How does a small protein grip a surface where an aromatic ring and polar side chains sit among charges of both signs? It must cover the ring while giving any buried polar group a partner to replace water. The target here is a BlaI/MecI/CopY family transcriptional regulator from Bacillota, possibly just one domain of it, and the binder is an 87-residue helical minibinder. Nothing was measured: all structures and effects on binding are a model's predictions.

Target: MKRKSLTASEQELMKAVWEITEEGNLASTKSIRKKLDEWREEKTTSQVVYVQIGHLEQKGYVKIERNENDDRTYIPLVGKEEYVKQQARHWAKFWNKSATGYAMMALGNKLTKEEKEELRSYLDELD

Starting binder: SAERLALNAADAVRDMKRAMANGDEDDLGKDADGSVKMLVEVGKDESNFPTLRAIAAQIREFLKKSKNPEHRRLVQELLDTIEKALA

Every edit is to the binder, and each trial is compared with the best design so far, on which it is built.

What does N8L+D11Q+D15W do to the first helix? Binder Asn8, Asp11 and Asp15 all meet target Tyr50. Asn8 also hydrogen-bonds to target Arg72, and Asp11 forms salt bridges with Arg66 and Arg72.

Result: The set is predicted to be damaging, and the model cannot place the binder reliably. Removing acids beside the target's arginines may be responsible.

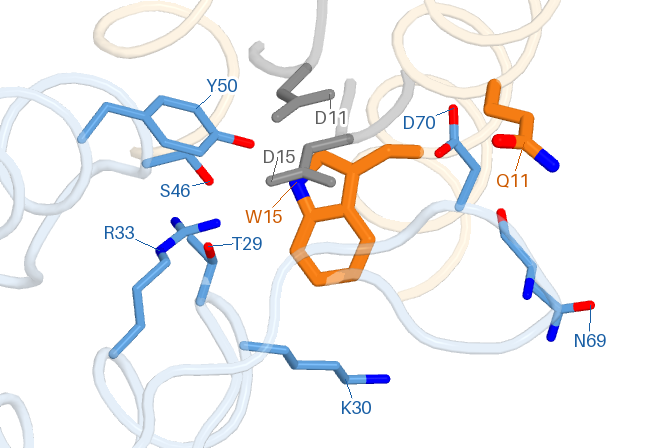
D15W and D11Q overlaid on the earlier pose near target Ser46, Tyr50 and Asp70, with old side chains gray, new ones orange and target residues blue. The close-ups each come from a single predicted structure, whose polar contacts are dashed; the text goes by what most predictions agree on, which may be fewer bonds.

How does L7M+N8S+D24S fare? Binder Leu7 grazes target Arg66 and Arg72, Asn8 meets Tyr50 and Arg72, and Asp24, in a loop, pairs with target Lys30.

Result: These edits are expected to hurt, leaving the binding position uncertain. Serine may be too short to replace either polar contact.

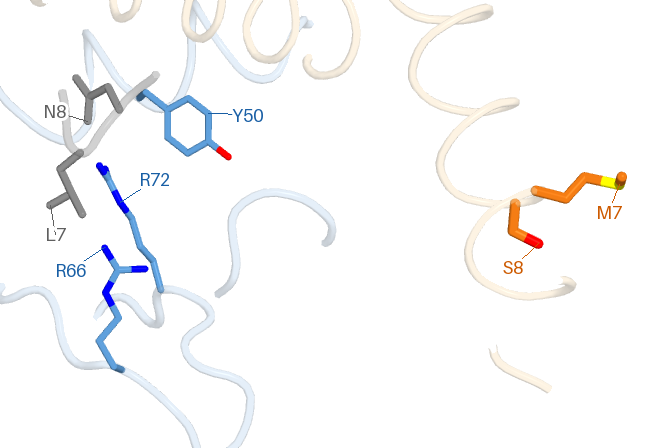
N8S and L7M overlaid on the earlier pose, with target Tyr50, Arg66 and Arg72.

What follows from L5P+K17L+K44R? Binder Leu5 and Lys17, in the first helix, and Lys44, in the second, have no lasting target contact.

Result: The combination is predicted to be advantageous and is carried forward. The new residues also stay off the target, so contacts do not explain the gain.

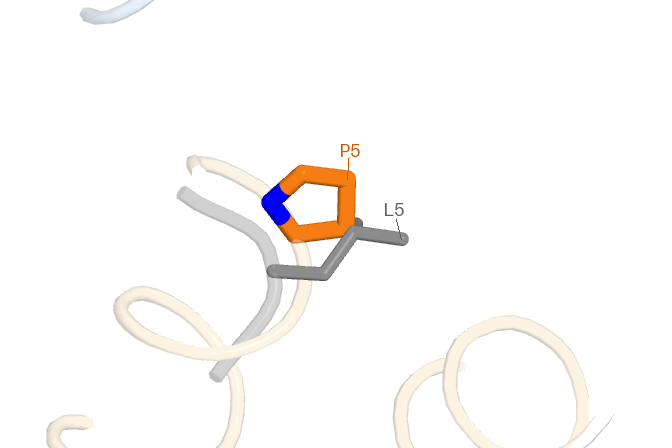
L5P, with no target residue near enough to draw.

What about N8F+D15V+R18H? Binder Asn8 and Asp15 both touch target Tyr50, while Arg18 pairs with target Asp71 and hydrogen-bonds to the Asn69 backbone.

Result: The trio is expected to hurt badly, and no dependable complex emerges. Valine's side chain cannot hydrogen-bond, and histidine is short and mostly neutral, so polar links are probably lost.

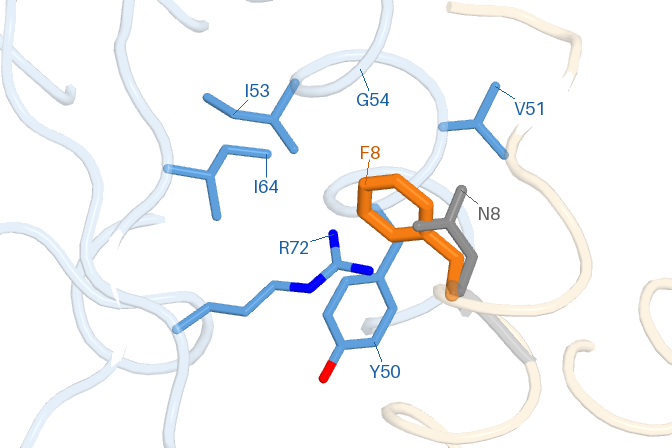
N8F overlaid on the earlier pose, with target Tyr50, Val51 and Arg72.

What is the effect of L7E+D11M+A12W? Binder Leu7 brushes target Arg72, Asp11 pairs with Arg66 and Arg72, and both Asp11 and Ala12 rest against Tyr50.

Result: This is predicted to be damaging, with the docking unresolved. Losing Asp11's charge is a plausible cause, though tryptophan's bulk could contribute.

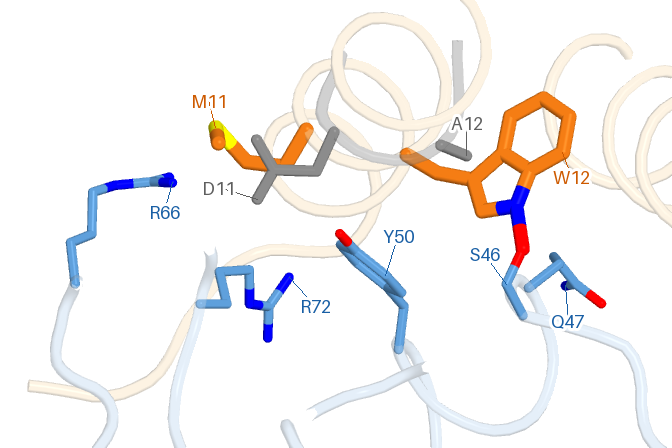
D11M and A12W, with target Ser46, Gln47, Tyr50, Arg66 and Arg72.

How does R4N+R14T+R18E change matters? Binder Arg4 pairs with target Glu57, Arg14 with Asp70 and Asp71, and Arg18 with Asp71.

Result: The edits are predicted to be severely damaging, and the binder finds no clear placement. They strip positive charge from opposite the target's acids and add a negative one, which likely repels.

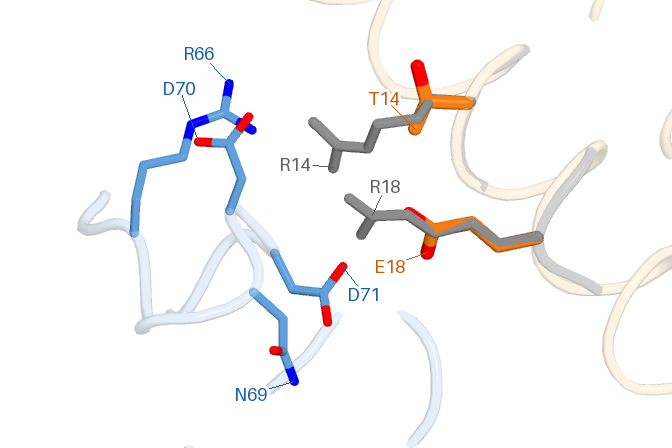
R14T and R18E overlaid on the earlier pose, with target Arg66, Asn69, Asp70 and Asp71.

What comes of A21E+K37Q+R44K? None of these binder positions touches the target steadily.

Result: The set is predicted to be tolerated, changing little, and is not kept. Binder Gln37 only skims target Gln47, suggesting that these positions lie outside the main interface.

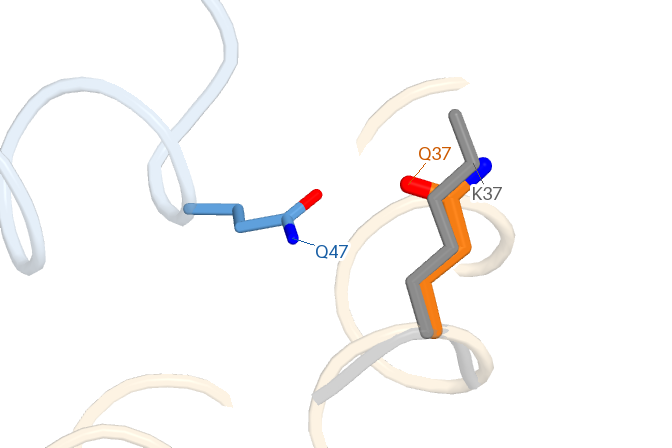
K37Q, with target Gln47.

What does N8I+K30Q do? Binder Asn8 lies against target Tyr50 and hydrogen-bonds to Arg72, while binder Lys30, in the second helix, leans on target Thr45.

Result: The pair is expected to hurt greatly, with no trustworthy pose. Isoleucine cannot keep the Arg72 hydrogen bond, which this version of the binder may depend on.

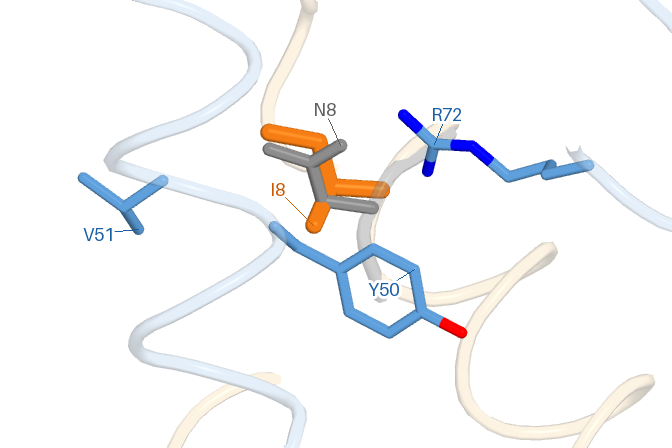
N8I, with target Tyr50, Val51 and Arg72.

Where does R4K+R14I+D26E lead? Binder Arg4 pairs with target Glu57, Arg14 with Asp70 and Asp71, and the loop's Asp26 with Lys43.

Result: It is predicted to be very damaging, and the model settles on no arrangement. Only R14I removes a charge, making it the likeliest, though unproven, cause.

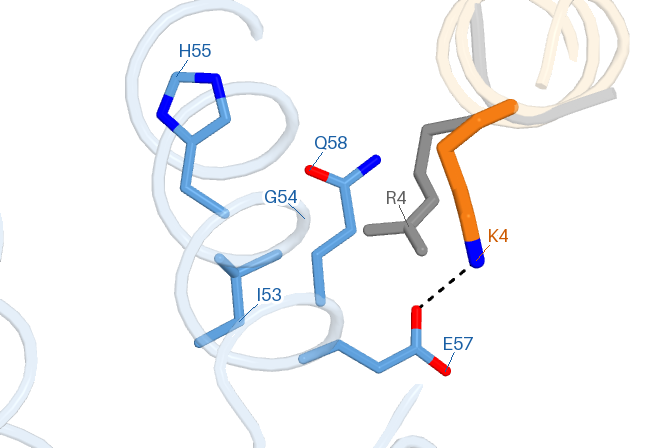
R4K, with target Gly54, Glu57 and Gln58.

What happens with A12H+E25D+D26E? Binder Ala12 touches only target Tyr50, Glu25 has no steady partner, and Asp26 pairs with target Lys43.

Result: The edits are expected to help and are kept. Binder His12 nestles against target Ser46, Gln47 and Tyr50, hydrogen-bonding to Ser46, and Asp15 gains a salt bridge to target Arg66. Neither new loop residue holds the target, so the ring probably helps by filling space that alanine left open.

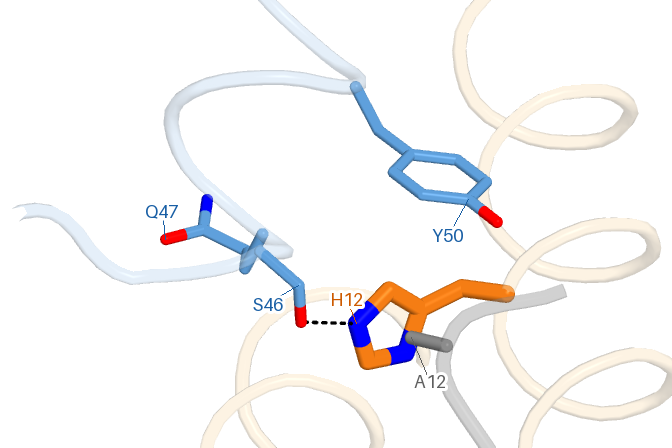
A12H, with target Ser46, Gln47 and Tyr50.

How does the design respond to R4D+D15N+D27E? Binder Arg4 pairs with target Glu57, Asp15 meets Tyr50 and Arg66, and Asp27 pairs with Arg33.

Result: The set is expected to hurt considerably, leaving the complex ill-defined. An acid facing target Glu57 and a neutral amide facing Arg66 could each undo an attraction.

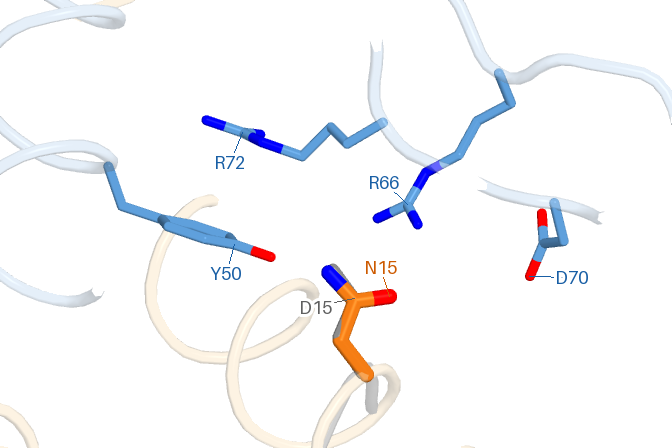
D15N overlaid on the earlier pose, with target Tyr50, Arg66, Asp70 and Arg72.

What does H12F+R18K+E26D bring? Binder His12 sits against target Ser46, Gln47 and Tyr50, Arg18 holds the Asn69–Asp71 stretch, and Glu26 has no regular partner.

Result: This combination is predicted to be advantageous and is carried forward. Binder Phe12 keeps histidine's neighbours without the hydrogen bond, suggesting that ring packing matters more. Lys18 pairs with target Asp70 and Asp26 with Arg33, so the credit may be shared.

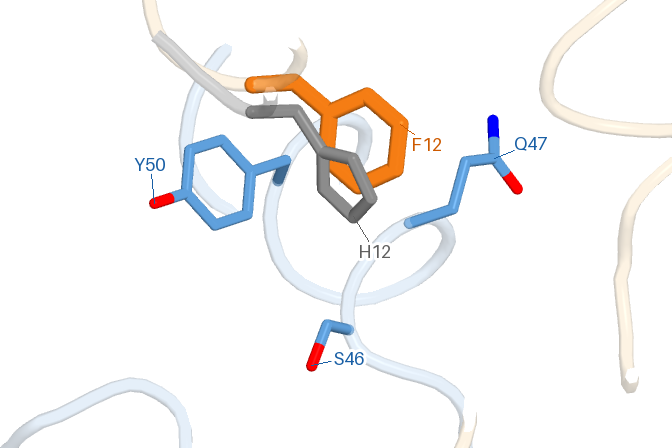
H12F, with target Ser46, Gln47 and Tyr50.

What about F12A+K18R+Q58R? Binder Phe12 covers target Ser46, Gln47 and Tyr50, and Lys18 meets Asn69 and Asp70. Binder Gln58, in the third helix, is off the interface.

Result: The change is predicted to be highly damaging, and the binder shifts. Ala12 reaches only target Tyr50, and Asp15 loses target Arg66. Arg18 still finds an acid, target Asp71, and Arg58 no partner, so the missing ring is the likeliest explanation.

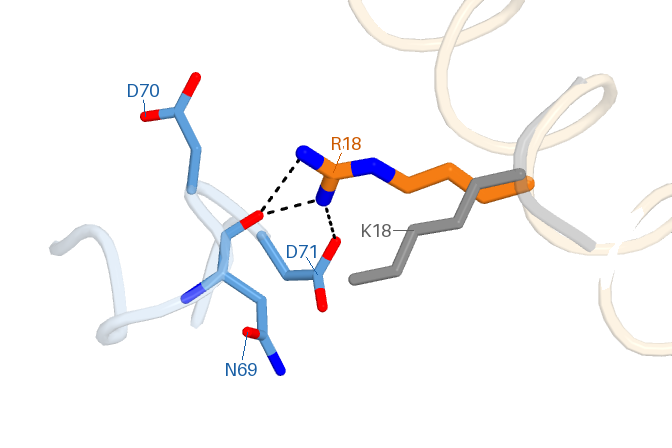
K18R, with the old binder overlaid on the new pose, near target Asn69, Asp70 and Asp71.

How does S1E+K18N+K30L fare? Binder Ser1 is free, Lys18 holds target Asp70 and the Asn69 backbone, and binder Lys30 just grazes target Thr45.

Result: These edits are expected to hurt. None of the new residues engages the target, and binder Asp27 trades target Arg33 for Lys30 as its salt-bridge partner. Asn18 is probably too short, and lacks the charge, to hold the acidic stretch.

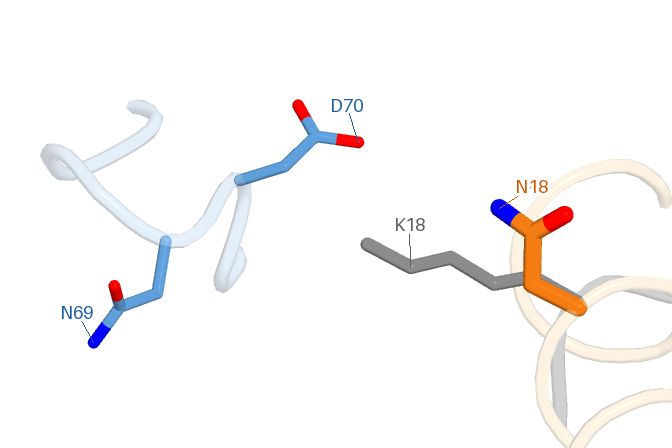
K18N, with target Asn69 and Asp70.

What does N8I+K30Q do on the present background? Binder Asn8 hydrogen-bonds to target Arg72 and the Tyr50 backbone, and binder Lys30 lightly touches target Thr45.

Result: The pair is expected to help and is kept. Ile8 lies against target Tyr50, while Gln30 rests on Thr45 and hydrogen-bonds to Arg33, where lysine's charge would be unwelcome. The same edits were predicted to be very damaging earlier. The binder has since gained Phe12, Lys18 and Asp25, and perhaps the ring anchors it enough to make Asn8's hydrogen bonds dispensable.

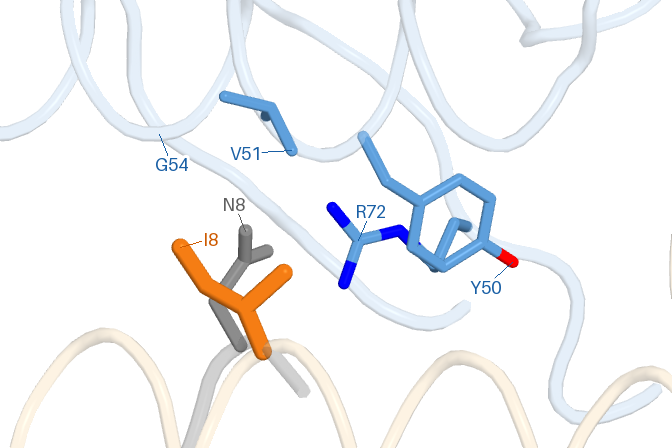
N8I, with target Tyr50, Val51, Gly54 and Arg72.

What is the effect of Q30E+G34D? Binder Gln30 meets target Arg33 and Thr45, and Gly34 brushes Gln47.

Result: The pair is predicted to be tolerated, with no clear gain, and is not kept. Glu30 forms a salt bridge with target Arg33, and Asp34 sits against Gln47. The cost of taking these acids out of water may offset the new contacts.

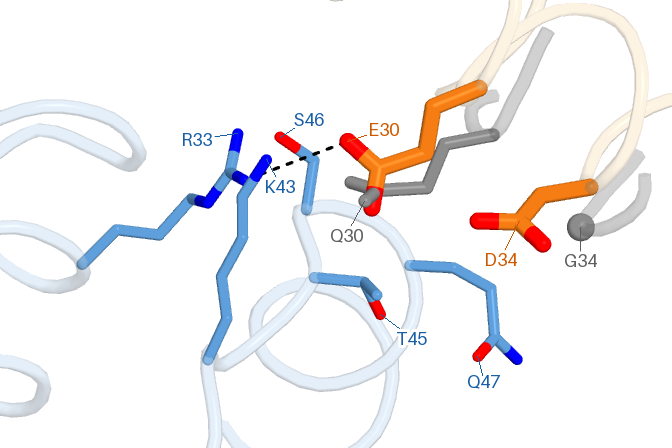
Q30E and G34D, with target Arg33, Thr45 and Gln47.

The best design overall carries L5P+N8I+A12F+K17L+R18K+E25D+K30Q+K44R. It has a confidently modelled interface and is predicted to be far better than the start.

Final binder: SAERPALIAADFVRDMLKAMANGDDDDLGQDADGSVKMLVEVGRDESNFPTLRAIAAQIREFLKKSKNPEHRRLVQELLDTIEKALA

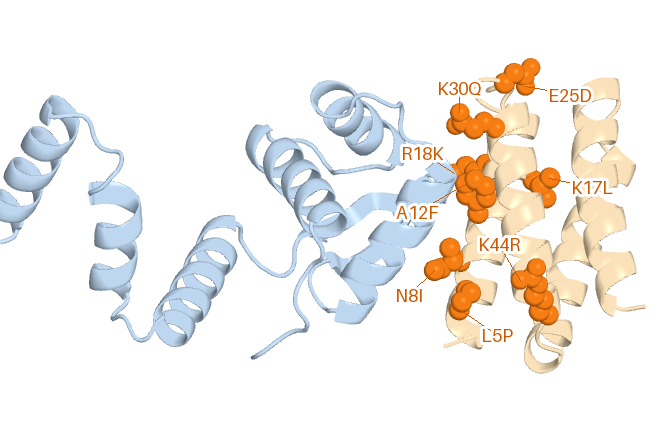
The final complex, with the target pale blue, the binder pale orange and side chains that differ from the start as orange spheres.

For this target, the predictions favor a first helix that covers Tyr50 and matches the charges around it, though no edit was tested alone. Binder position 12 suits a ring such as phenylalanine, spanning target Ser46, Gln47 and Tyr50. With that ring present, isoleucine suits position 8. Binder positions 11 and 15 favor aspartate facing the target's Arg66 and Arg72 region, while 4, 14 and 18 favor long, positive side chains facing Glu57, Asp70 and Asp71.

Beyond that helix, binder Asp24 and Asp27 pair with target Lys30 and Arg33, Met38 rests on Gln47, and glutamine suits position 30 beside Arg33. The predictions argue against neutralizing or reversing the first helix's paired charges, shrinking position 12, or giving up Asn8 before the neighbouring packing is in place.